Client: The target is a CARD domain-containing protein from Rhabditidae: MAVSCSQAVADIRATQAQHLDSLRPTLHGLNIKDIVPILVARNVLKSYEMGAVYSKDSIEAQVDVLIALLKTKSHWIGPLTDALIRNGQAPVAKKLLELQANA

The starting nanobody, numbered sequentially, is: QVQLVQSGGGLVQAGGSLRLSCAASVRLSDIAAMGWYRQAPGKQRELVADINFVGIPEYADSGKGRFTISRDNAKNTVYLQMNRLKPEDTAVYYCHALALSAKGGEAWGQGTQVTVSS

Predicted starting complex, target first:
């Protein structure tokens, strides 16, 4: 089944970006120092990008940078799902996995 | 509203090089990632390369080792250097930017034809 090239690309990253925006309250409620190293270990973020997150002076700014960085990646759902489960957020992680399966 | 203006492109012999440029209407520090997609006739638009706001590039396998993305923050411009071009690189190349702000969305350039003759 043919898929429009512009629609398919936009749906992947644009759809994923919407999910990241919805995660802001969850991430703000967590200690991102328990999240970000998992993302580095799973090769979603580079160490330099982790440094960019930690360089911000407030939790709000750190979460903003984290979300912005993840929006630039195409493979963050699995690793972030793992990090969320490990941090007591299984219902949120389950929803993300369902969205990935339906994509 | 981010506006993207592309330049470069054209016809080149196989093995040749081209440099694409894309200027943004806002500072690059307000853009989460900026780069290029391409679309050949009858094919899906695919990522070629982009570079994020901290300077980390990503490359599609099709151009890895041949293409280099870079940015010049002073000129609000991103460049794609394409070397060792092949006929299969023939496509319309679209500059793309993903806004850093959640409300900013994404922007596309007007497209530029790259044609690689054998």

Consultant: All structures and binding effects here are computed, not measured.

Client: What happens with F53→Y in the binder's CDR2?

Consultant: The modelled interface deteriorates. F53 rests against target A68 and L69, whereas the tyrosine candidate cannot be placed reliably. That nonpolar patch may offer a hydroxyl no partner.

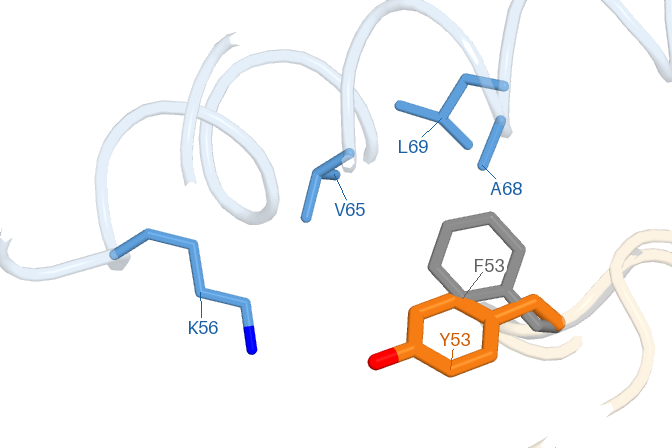
F53→Y overlaid on the earlier pose near target A68 and L69, with the old side chain gray, the new orange and target residues blue. Here and below, any dashes link polar atoms that lie close in one sampled model; only those that persist from model to model count as bonds in the text.

Client: And D50→Y, in the same loop?

Consultant: Predicted affinity falls. D50 forms a salt bridge with target R13, and with tyrosine the binding position is uncertain. A bulky ring probably makes a poor replacement for that compact polar partner.

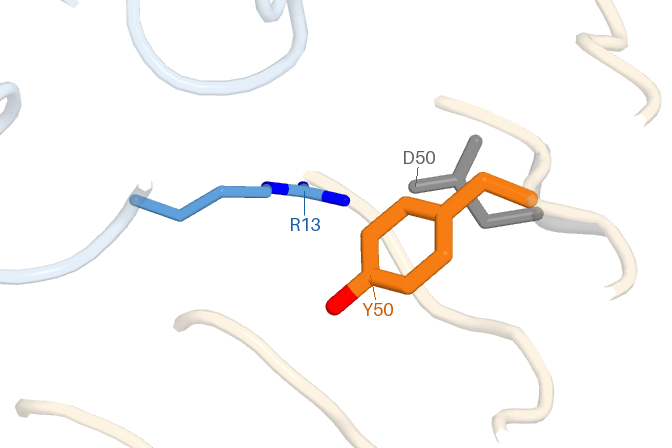
D50→Y overlaid on the earlier pose beside target R13.

Client: What about V54→E + A99→S + E106→D?

Consultant: The modelled interface deteriorates, leaving no dependable pose. Beforehand, V54 nestles against target Y48, E49 and L69, while in CDR3 A99 has no steady contact and E106 only grazes target A10 and A14. An acid beside target E49 could be repelled, but no single mutation can be blamed.

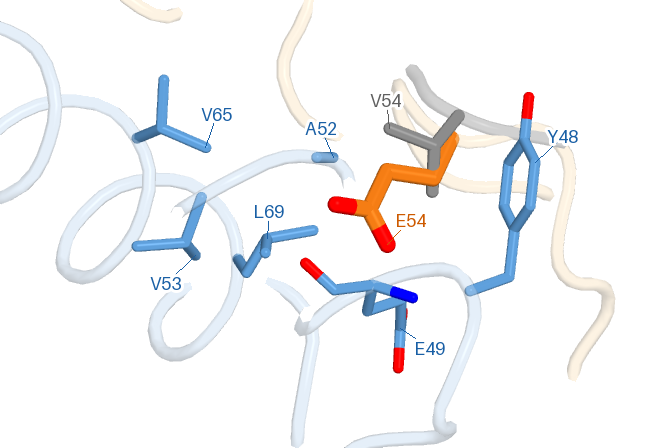
V54→E overlaid on the earlier pose near target Y48, E49 and L69.

Client: How does E106→Q fare?

Consultant: Predicted affinity rises sharply, and this becomes the working design. Where glutamate hardly reaches the target, glutamine hydrogen-bonds to target D11 and leans on A14. The amide keeps the length but swaps a negative charge for a hydrogen-bond donor, which should suit an acidic neighbour. Binder Y37 and H96 also settle against target A10, and binder A102 against target D21.

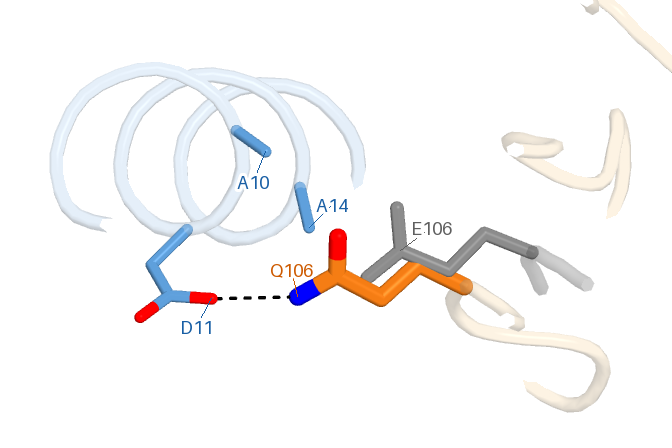
E106→Q beside target A10, D11 and A14.

Client: What does A102→S do in CDR3?

Consultant: Predicted affinity is essentially unchanged, so alanine stays. A102 already touches target D21 and hydrogen-bonds to it through the backbone. Serine also touches and bonds to D21, apparently adding little.

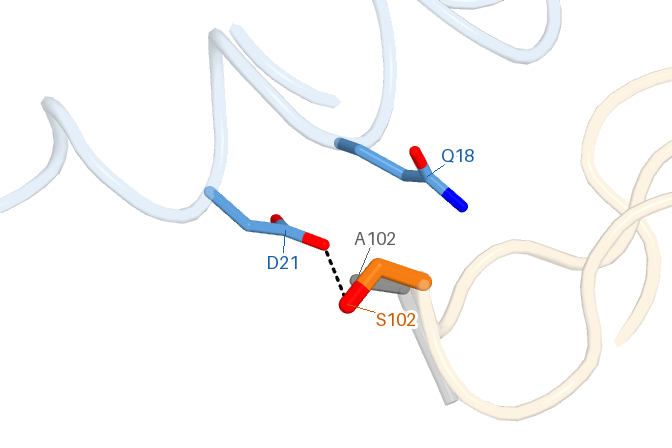
A102→S near target Q18 and D21.

Client: And V54→A?

Consultant: The modelled interface deteriorates. Alanine only brushes target Y48, E49 and L69, so valine's branches seem necessary to fill the space among them.

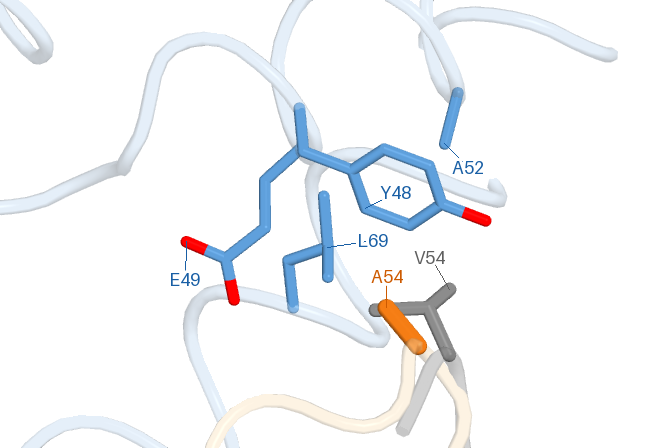
V54→A among target Y48, E49, A52 and L69.

Client: What about Q106→D?

Consultant: Predicted affinity falls steeply. Aspartate loses the bond to target D11 and scarcely meets A14. Binder H96 and L98 lose their contacts with target A10 and A14, and binder L100 its backbone bond to target K71. As with glutamate, a negative charge near D11 looks unfavorable.

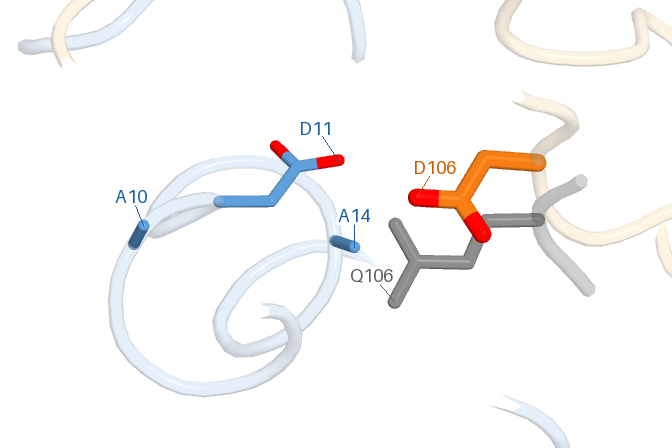
Q106→D beside target A10, D11 and A14.

Client: How does I56→T do in CDR2?

Consultant: The modelled interface improves, and the mutation joins the working design. Isoleucine simply lies against target Y48 and E49. Threonine stays against E49, hydrogen-bonds to both, and adds a backbone bond to Y48. Its hydroxyl appears to use polar partners that a hydrocarbon side chain cannot.

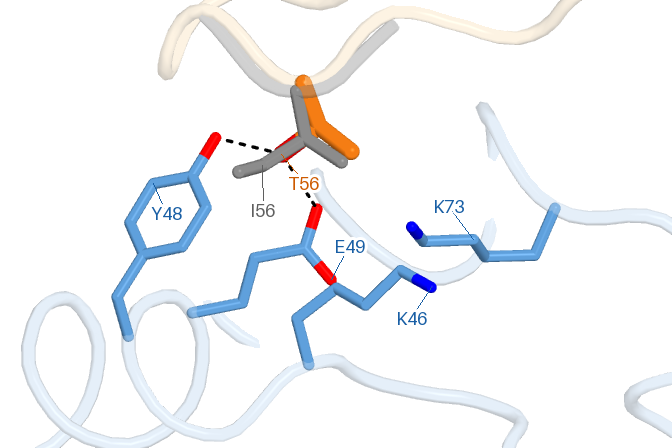
I56→T near target Y48 and E49.

Client: And N52→T, nearby?

Consultant: There is a large fall in predicted affinity. N52 hydrogen-bonds to target E49 and T72, while threonine merely touches T72. Binder T56 loses its bond to E49 too, and a new contact between binder W108 and target Q7 does not compensate. The amide seems to anchor a shared network.

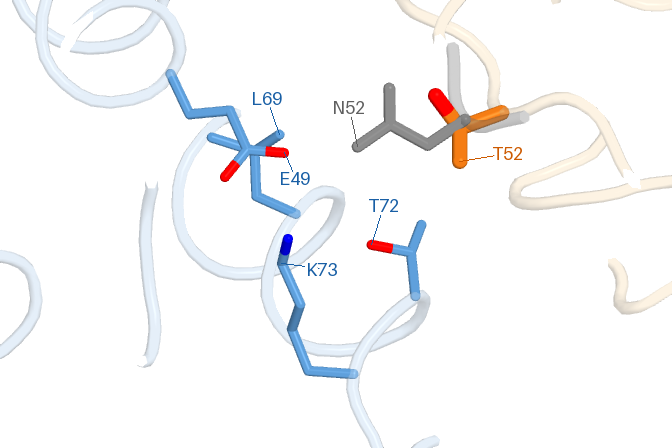
N52→T near target E49 and T72.

Client: What comes of Q106→P?

Consultant: The modelled interface deteriorates. Proline has no donor for target D11 and makes only glancing contact with A14. Binder L98 and W108 also come away from target A14 and A10. Being uncharged is evidently not enough here.

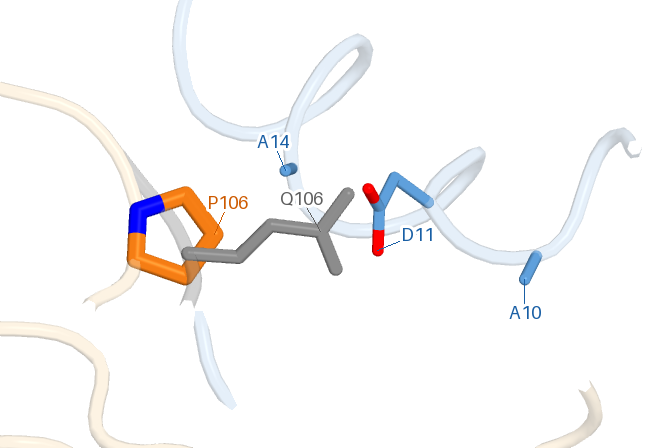
Q106→P beside target A10, D11 and A14.

Client: What about L100→Q in CDR3?

Consultant: Predicted affinity rises, so the working design takes Q100. Both residues rest on target A68 and bond through the backbone to target K71, so the local contacts do not explain the gain. Elsewhere, framework Y37 acquires a hydrogen bond to target R13.

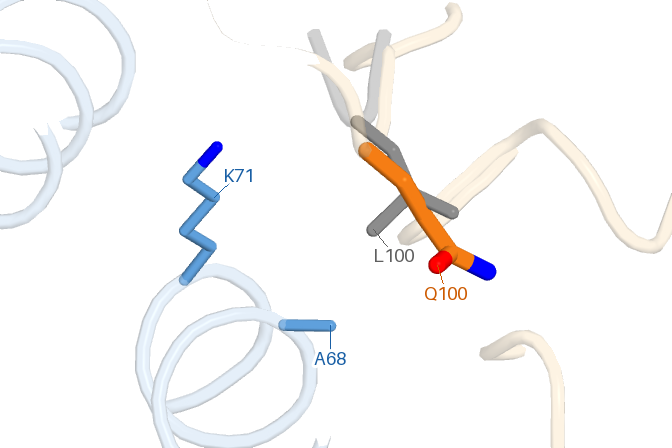
L100→Q beside target A68 and K71.

Client: And A99→P?

Consultant: The modelled interface holds steady, and A99 stays. Either residue only skims target K71, and the loop appears to tolerate proline's rigidity.

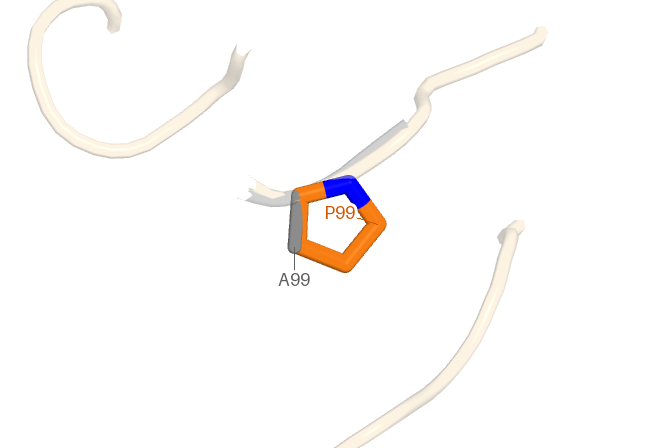
A99→P, with no target residue close enough to be drawn.

Client: How does D50→Y + V54→K + A102→R fare?

Consultant: Predicted affinity falls heavily, and the candidate has no trustworthy placement. The original residues meet target R13, E49 with L69, and D21, respectively, and all the replacements are bulkier. D50→Y is harmful alone in the starting design, but its share here cannot be separated from the others.

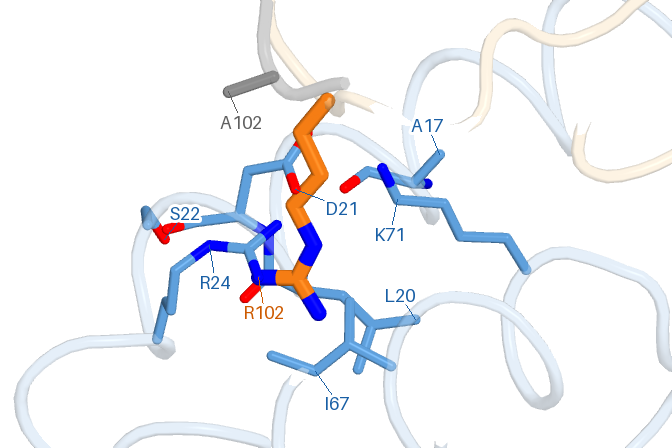
A102→R overlaid on the earlier pose near target A17, D21 and R24.

Client: What does D50→Q do?

Consultant: Predicted affinity stays about level, and D50 is retained. Glutamine trades the salt bridge for hydrogen bonds to target R13 and the backbone of target T72. Binder Y37 loses its bond to R13, but binder E58 forms a salt bridge with it. The charge at position 50 thus seems dispensable when R13 still has suitable partners.

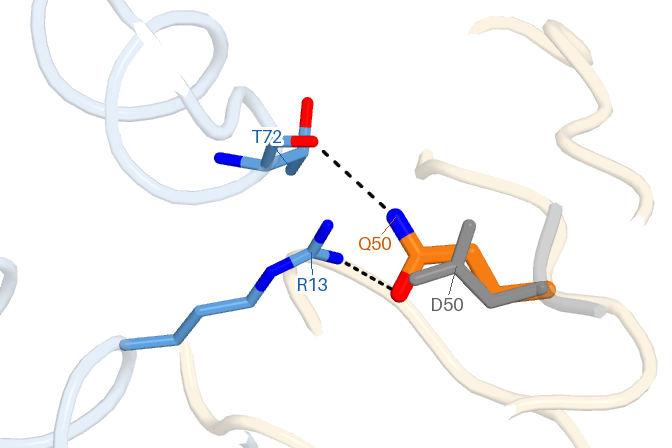
D50→Q between target R13 and T72.

Client: And T56→G?

Consultant: The modelled interface deteriorates. Glycine gives up the hydrogen bonds to target Y48 and E49, supporting the value of the hydroxyl. Binder V54 also loses touch with target E49, and binder Y37 its bond to target R13. A new salt bridge from binder E58 to target K73 does not make up for it.

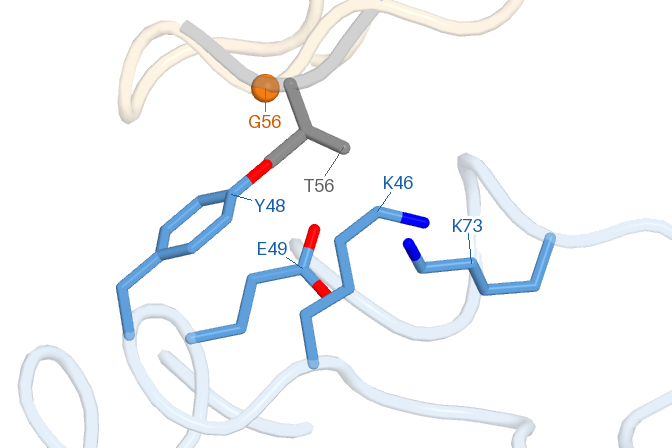
T56→G near target Y48, E49 and K73.

Client: What about Q100→M?

Consultant: Little changes in predicted affinity, so Q100 remains. Methionine preserves the contact with target A68 and the backbone bond to K71. Binder R45 gains a bond to target S6, and binder A102 engages target Q18 and D21, while the bond from binder Y37 to target R13 disappears. Neither that bond nor the amide looks essential.

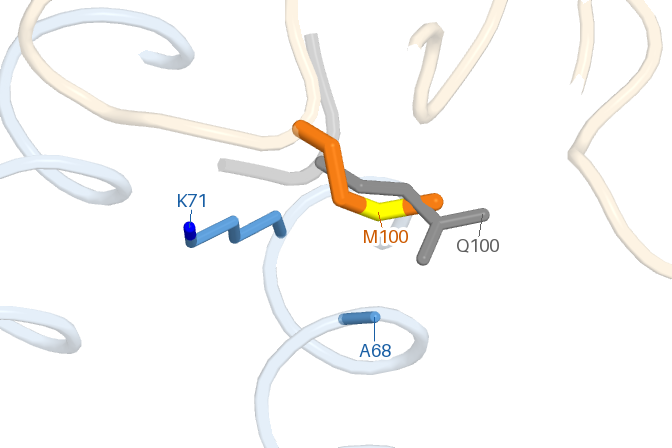
Q100→M beside target A68 and K71.

Client: How does V54→M do?

Consultant: The modelled interface deteriorates badly. Methionine lies against target Y48 and A52 instead of E49 and L69. Binder N52 loses its bonds to target E49 and T72, and binder F53 leaves target V65, although binder E58 pairs with target K73. The longer chain probably displaces the loop, so with alanine apparently too small, this site seems particular about size.

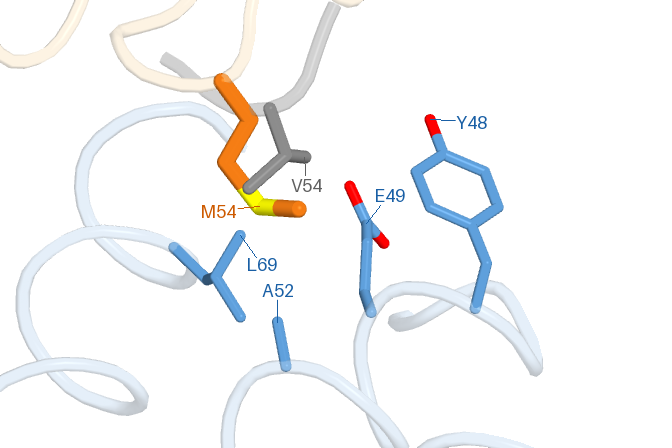
V54→M among target Y48, E49, A52 and L69.

Client: And P57→R + S101→D + G104→L?

Consultant: Predicted affinity rises, and all three enter the working design. Positions 57 in CDR2 and 104 in CDR3 make no lasting target contact before or after. S101 grazes target K71, whereas D101 sits near the like charge of target D21, normally a drawback. Elsewhere, binder Y37 exchanges its bond to target R13 for contact with S6, binder L47 bonds to S6 through its backbone, and binder A102 meets target A17. The benefit may be indirect, and no one mutation can take the credit.

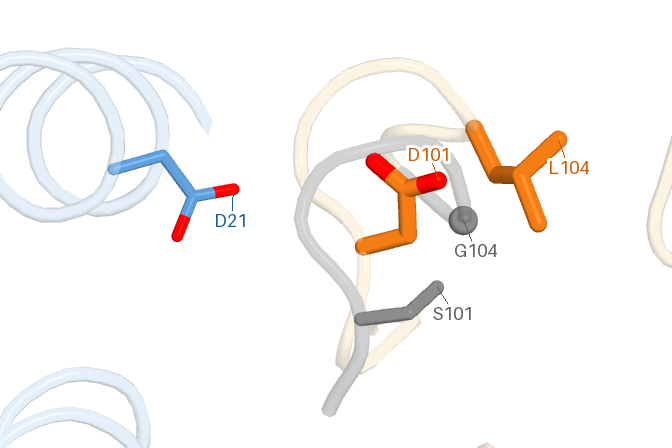
S101→D + G104→L, shown with target D21.

Client: What happens with N52→F?

Consultant: Predicted affinity falls a long way. Like threonine, phenylalanine touches target T72 but loses the hydrogen bonds to it and E49. Binder A33 separates from target T72, and binder V54 and T56 lose their close fit with target E49. Nonpolar bulk apparently cannot replace the amide.

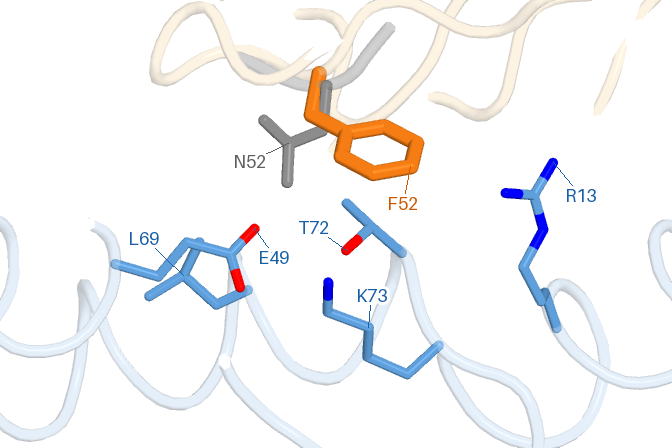
N52→F near target E49, L69 and T72.

Client: Which design is best overall?

Consultant: The one carrying I56→T + P57→R + L100→Q + S101→D + G104→L + E106→Q. Its predicted affinity is far above the start's, and its interface is modelled with confidence.

Its sequence is: QVQLVQSGGGLVQAGGSLRLSCAASVRLSDIAAMGWYRQAPGKQRELVADINFVGTREYADSGKGRFTISRDNAKNTVYLQMNRLKPEDTAVYYCHALAQDAKLGQAWGQGTQVTVSS

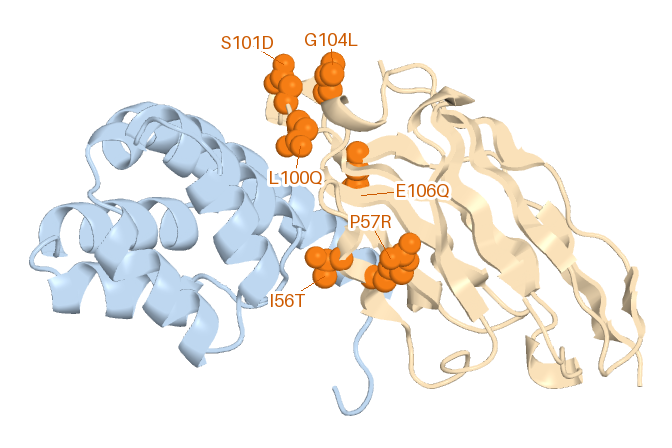
The final complex, with the target pale blue, the binder pale orange and side chains that differ from the start as orange spheres.

Client: So what does this target want from a binder?

Consultant: In CDR2, the predictions favor asparagine at 52, bonding to target E49 and T72, and threonine at 56, bonding to target Y48 and E49. Between them, they favor phenylalanine at 53 against target A68 and L69, and a compact, branched valine at 54. Position 50 needs a polar partner for target R13, with aspartate and glutamine about equal.

In CDR3, they favor glutamine at 106, a neutral donor able to reach target D11. Position 100 bonds to target K71 through its backbone and accepts glutamine or methionine, while a small residue at 102 sits well against target D21. Framework Y37, R45, L47 and W108 extend the modelled interface along target S6, Q7 and A10, though no candidate mutates them.

The predictions argue against an acid or proline at 106, tyrosine at 50 or 53, shrinking or lengthening the side chain at 54, and giving up the hydrogen bonds at 52 and 56.